The starting design is an antibody Fv set against a 2'-5' RNA ligase family protein from a candidate division Zixibacteria bacterium.

Target sequence: MYGIVSELPDPYYQIVEDIWDELERECGLSGIKAAPIPHFSWHVAEQYDINKSAQIIEELASGTSPFRVRTGGIAVFTGENPIIQIPVVRTGEINSLHERIWNAIQPAAKNMVEDFESAHWIPHISLAYPDVDRDNLNCAMQLLAFRDFRWHFNINSISLIGNEIDHEAERVFKIEFGK

Starting design: VH: QVQLQESGPGLVAPSQSLSITCTVSGFSLSTYSVNWVRQPPGKGLEWLGMISGKGKTEYNSALKSRLSISKDNSKSQVFLKMNSLHTDDTARYYCARGDIRLLAYWGQGTTVTVSS VL: DIVLTQSPASLSASVGETVTITCRASGNIKYRLAWYQQKQGKSPQLLVYYARLLGDGVPSRFSGSGSGTQYSLKINSLQPDDFGSYYCQHYKKEYTFGGGTKLEIK

Heavy- and light-chain residues carry the prefixes H: and L:, target residues have none, and numbering is sequential along each chain. All structures and outcomes here come from computation, not experiment.

The light chain lies along an acidic helix and the preceding loop residue, D10. L:Y31, L:Y50 and L:L53 surround P11, while L:R32 forms salt bridges with E17 and D18. On the heavy chain, H:K54 meets E26, H:T31 hydrogen-bonds to Q142, H:D99 pairs with R147, and H:I100 rests against I19 and R147. This design is the initial running best.

With H:T31I and H:G53K, the first design is predicted to bind worse. Isoleucine in CDR-H1 still touches Q142 but cannot keep threonine's hydrogen bond. The CDR-H2 lysine lies against E26, which glycine only grazed, yet forms no salt bridge. The lost hydrogen bond may outweigh the added contact.

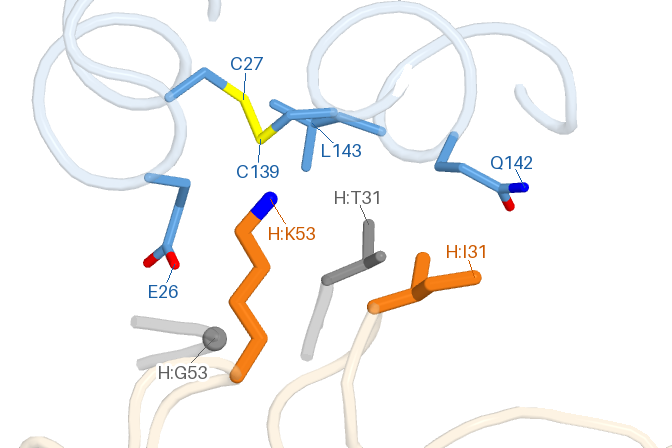
H:T31I and H:G53K near E26 and Q142, with old side chains in gray, new ones in orange and target residues in blue. Here and below, any dashes link polar atoms that lie close in one sampled model; some don't hold up in repeat predictions, and the text doesn't count them.

Pairing H:K54L with L:Y31N gives what is expected to be a much weaker binder. Lysine lay against E26, with hydrogen bonds involving the backbone, and the CDR-L1 tyrosine covered D10, P11 and Q14. Leucine removes a positive charge, and asparagine offers less surface than the ring. No reliable pose emerges, so the new contacts are unknown.

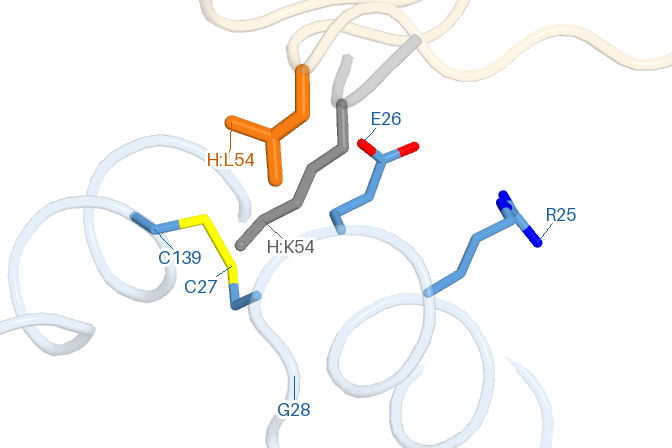
H:K54L beside R25, E26 and C27.

The design carrying H:T31V, H:Y32R, H:K54R and L:Y50E is predicted to bind far worse, and its placement is uncertain. Valine lacks the hydroxyl that bonded to Q142. In CDR-L2, glutamate replaces a ring that spanned P11, Q14, I15 and D18, and could repel D18. The arginines' share is unknown.

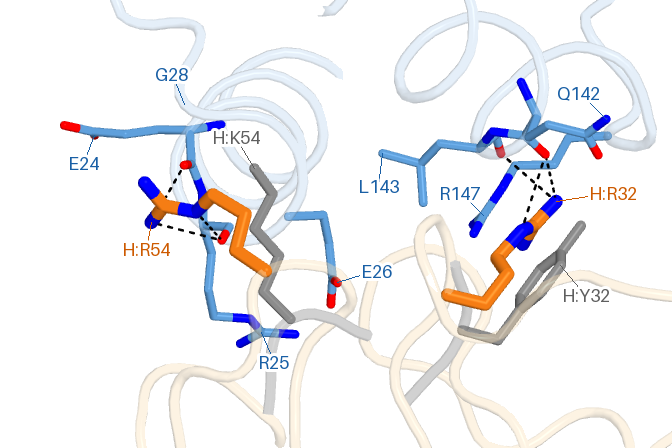
H:K54R and H:Y32R with target residues including E26, Q142 and R147.

H:K54Y and L:R32T together are expected to make a much weaker binder. Each removes a positive charge beside acidic target residues, and threonine is neither long nor charged enough to reproduce arginine's salt bridges with E17 and D18. Without a dependable pose, this remains an inference.

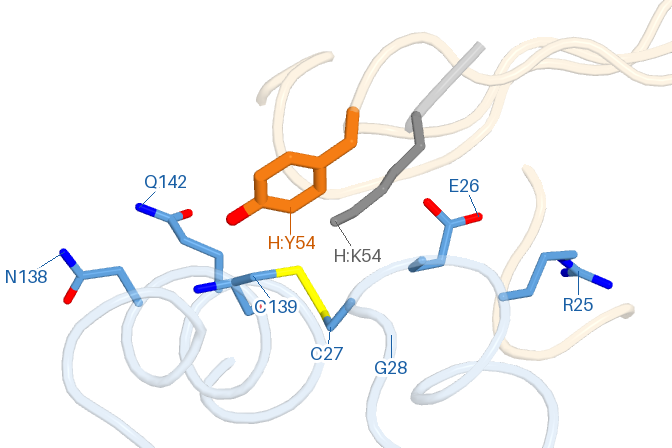
H:K54Y near R25, E26 and C139.

Predicted binding is far worse with L:Y50M and L:L53I, which leave the Fv without a settled position. Methionine cannot supply tyrosine's hydrogen bond to D18, and isoleucine branches closer to the backbone than the leucine that met P11 and Y12. Hydrophobicity alone seems insufficient for this patch.

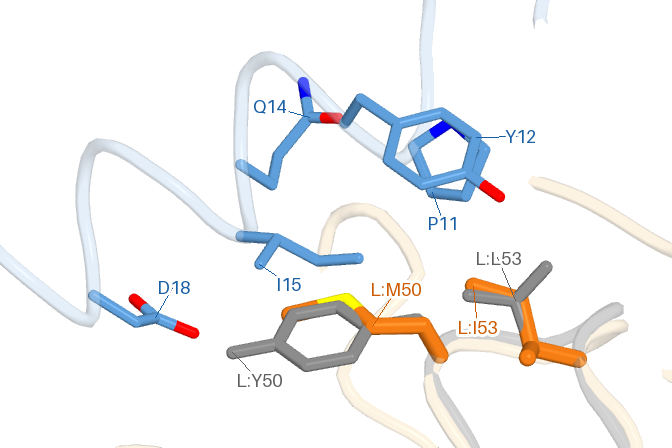
L:Y50M and L:L53I facing P11, Y12, Q14, I15 and D18.

The design with H:K54T and L:R52E is predicted to bind better. Threonine hydrogen-bonds to E26 through its short side chain, replacing lysine's backbone-mediated bonds. The CDR-L2 glutamate gives up arginine's bond to the D10 backbone and lies against P11, while H:K56 gains contact with R25. Neither positive charge appears essential, though the gain cannot be assigned to one swap. Both enter the running best.

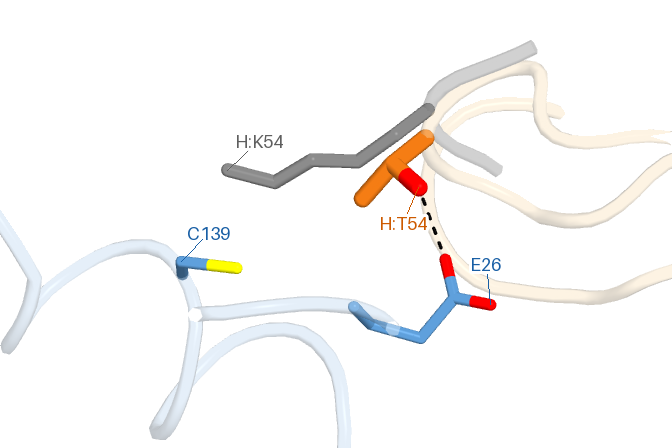
H:K54T near E26 and C139, with the old binder laid onto the new pose.

Adding H:S52Y and L:Y50S yields a design expected to be a much weaker binder. H:S52 hydrogen-bonds to E26 in the running best, and tyrosine may be too large to do so. Serine at L:50 keeps a hydroxyl but loses the ring's reach and surface. No trustworthy pose is available to check either idea.

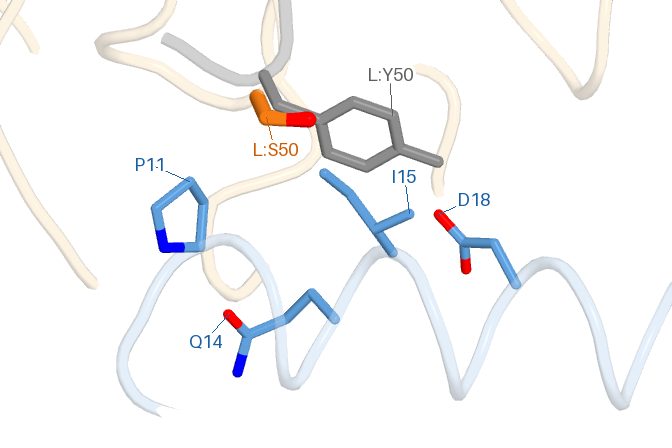
L:Y50S opposite P11, Q14, I15 and D18.

H:S30T, H:R101K, L:R32L and L:E52Q produce a design predicted to bind far worse, with no clear placement. The heavy-chain swaps are conservative, and glutamine resembles the glutamate beside P11. Leucine is the sharpest chemical change, since it cannot pair with E17 or D18, but its effect is not isolated.

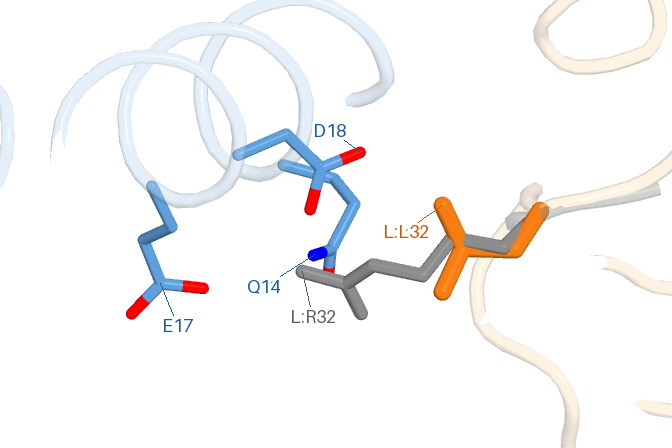
L:R32L beside Q14, E17 and D18.

A much weaker binder is expected from H:T31K, H:S52H, L:R32T and L:K92N. The first three replace polar partners of Q142, E26 and the E17/D18 pair, whereas L:K92 in CDR-L3 had no consistent contact. Disturbing both chains at once may explain why the pose is unresolved.

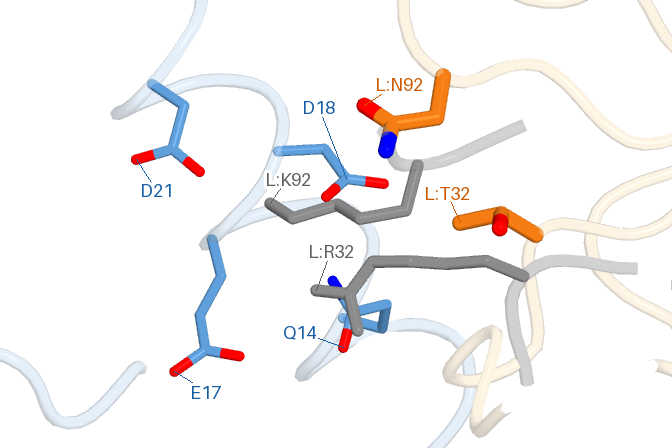
L:R32T and L:K92N near Q14, E17, D18 and D21.

Combining H:T54V, H:I100L, L:K30R and L:R32L gives a design predicted to bind far worse, in no dependable orientation. Valine matches threonine's shape but lacks the hydroxyl for E26, and leucine at L:32 again forfeits the salt bridges. The other swaps preserve their chemistry, in CDR-H3 against R147 and at the fringe near Q14.

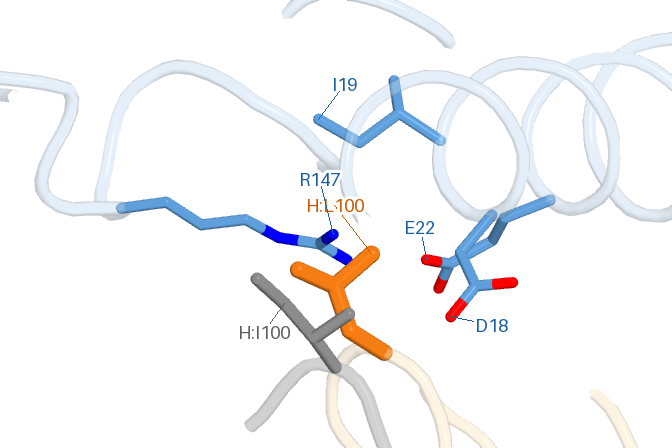
H:I100L among D18, I19, E22 and R147.

With H:S30D and L:Y50K, the design is expected to be a much weaker binder and cannot be placed reliably. H:S30 only skimmed Q142, which makes the lost tyrosine the likelier cause. Lysine could in principle pair with D18, but offers no flat surface for P11 and I15.

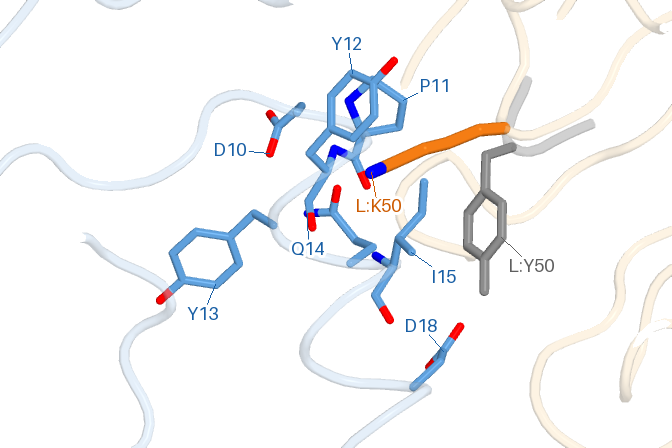
L:Y50K near P11, I15 and D18, with the variant laid onto the running best's pose.

H:T31S with H:G53V is predicted to bind about as well as the running best. Serine keeps the hydrogen bond to Q142 and also reaches its backbone. Valine touches E26 and L143, where glycine had no lasting contact, and nearby heavy-chain residues gain hydrogen bonds to F146, E26 and R25. These additions do not explain the level outcome, and neither swap is carried forward.

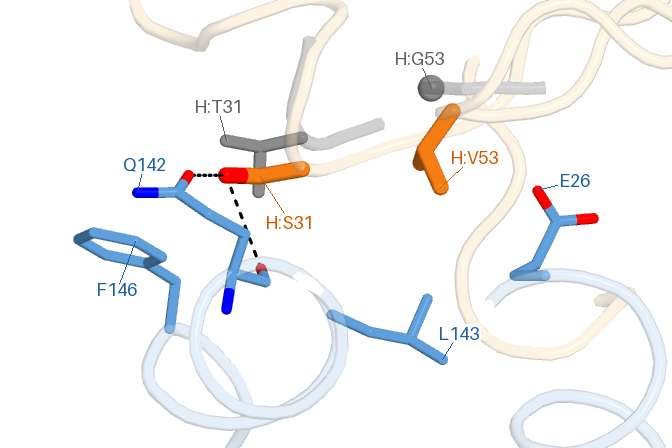
H:T31S and H:G53V with E26, Q142, L143 and F146.

The design bearing H:E58R, H:I100T, L:K30L and L:R32W is predicted to bind far worse, and its contacts are uncertain. H:E58R puts a positive charge near R25, threonine offers less nonpolar surface to R147, and the light-chain swaps strip positive charge from beside the acidic helix. Any of these could contribute.

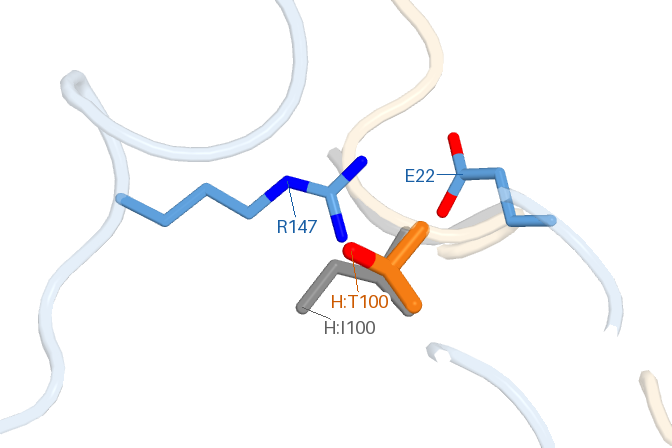
H:I100T near E22 and R147, with the variant laid onto the running best's pose.

L:R32H and L:L53F make a design expected to be a weaker binder. Histidine still lies against Q14 and D18 and hydrogen-bonds to D18, but the salt bridges are gone. Phenylalanine meets P11 and Y12, as leucine did. The contacts therefore point to the lost charge, although the larger ring may also matter.

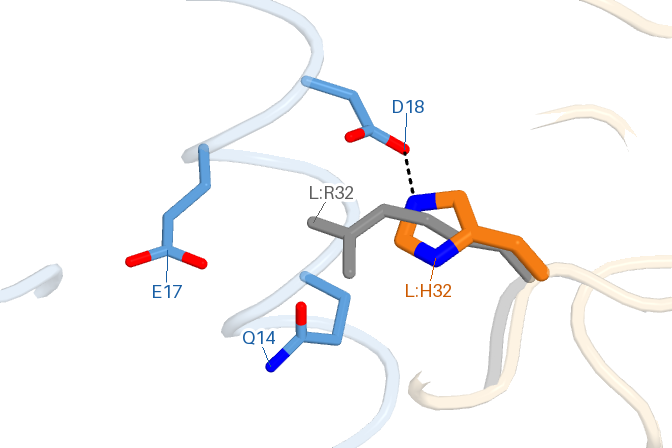
L:R32H facing Q14, E17 and D18.

Trimming side chains through H:S52G and L:Y50A gives a design predicted to bind far worse. Glycine loses serine's hydrogen bond and only brushes R25 and E26. Alanine retains P11 and I15 but no longer reaches Q14 or D18. A new backbone hydrogen bond from H:T54 to E26 apparently cannot compensate.

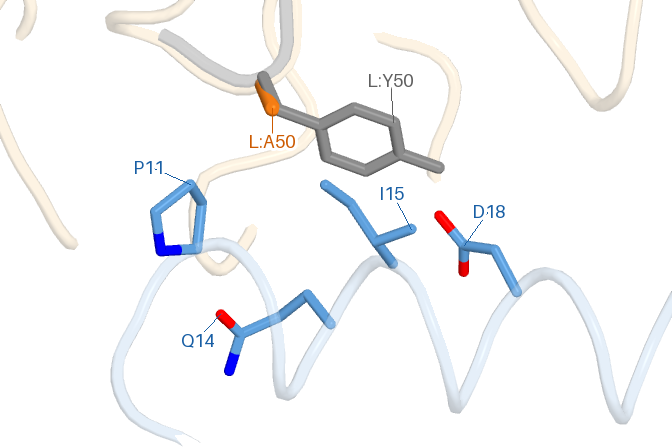
L:Y50A opposite P11, Q14, I15 and D18.

The design with H:T31S, H:Y32F, H:K56I and L:Y31L is expected to be a stronger binder. Serine again bonds to the Q142 side chain and backbone, and phenylalanine settles against F146, which tyrosine scarcely reached. Isoleucine keeps contact with R25 and E26 while removing a like charge beside R25. Leucine covers D10, P11 and Q14 without tyrosine's hydrogen bond to D10. Elsewhere, H:S30 gains a hydrogen bond to Q142, and L:R32 lies less closely against D18 but keeps its salt bridges. Better nonpolar fit and less repulsion are plausible causes, though no swap is isolated. All four join the running best.

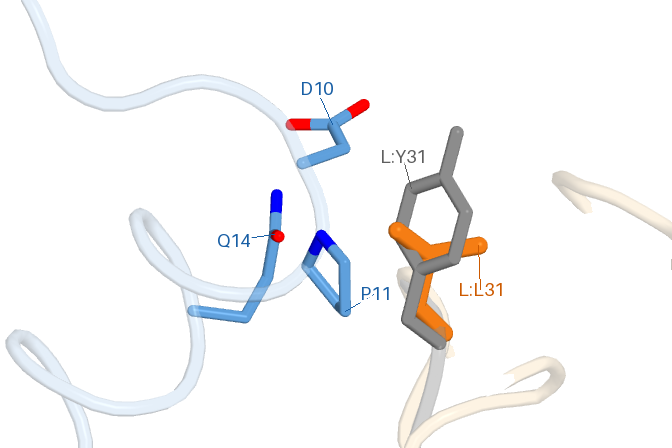
L:Y31L against D10, P11 and Q14.

Applying L:L31R, L:R32Y, L:Y50F and L:E52K gives a design predicted to bind far worse, with no convincing pose. Tyrosine cannot form the salt bridges at L:32, and phenylalanine lacks the hydroxyl for D18. The positive charges introduced around P11 do not appear to substitute.

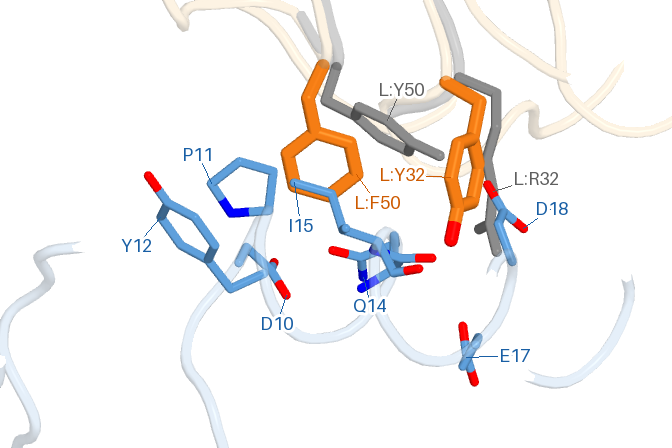
L:Y50F and L:R32Y near Q14, E17 and D18, with the variant laid onto the running best's pose.

The best design overall carries H:T31S, H:Y32F, H:K54T, H:K56I, L:Y31L and L:R52E. It has a confidently modelled interface and is predicted to bind far better than the start.

Final design: VH: QVQLQESGPGLVAPSQSLSITCTVSGFSLSSFSVNWVRQPPGKGLEWLGMISGTGITEYNSALKSRLSISKDNSKSQVFLKMNSLHTDDTARYYCARGDIRLLAYWGQGTTVTVSS VL: DIVLTQSPASLSASVGETVTITCRASGNIKLRLAWYQQKQGKSPQLLVYYAELLGDGVPSRFSGSGSGTQYSLKINSLQPDDFGSYYCQHYKKEYTFGGGTKLEIK

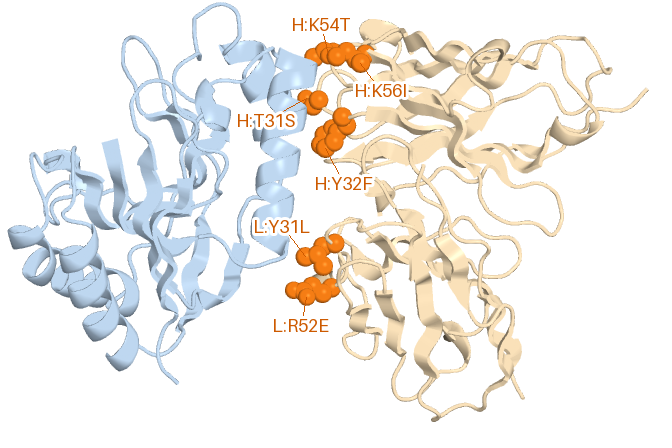
The whole final complex, with the target in pale blue, the binder in pale orange and side chains that differ from the start as orange spheres.

Against this target, the predictions favor keeping arginine at L:32 for E17 and D18, and tyrosine at L:50 to cover P11 and I15 while bonding to D18. Every design that replaces either is predicted to bind worse, though always with other swaps present. Leucines at L:31 and L:53 suit the surface around P11.

On the heavy chain, the predictions favor small hydroxyl side chains: H:S30 and H:S31 for Q142, and H:S52 and H:T54 for E26. Nonpolar H:F32, H:I56 and H:I100 fit against F146, R25 and I19, respectively, while acidic H:E58 and H:D99 pair with R25 and R147, although H:D99 is never varied. The changes to avoid are removing those hydroxyls or crowding their sites with large residues, shrinking L:Y50, neutralizing L:R32, and adding positive charge merely because much of the target surface is acidic.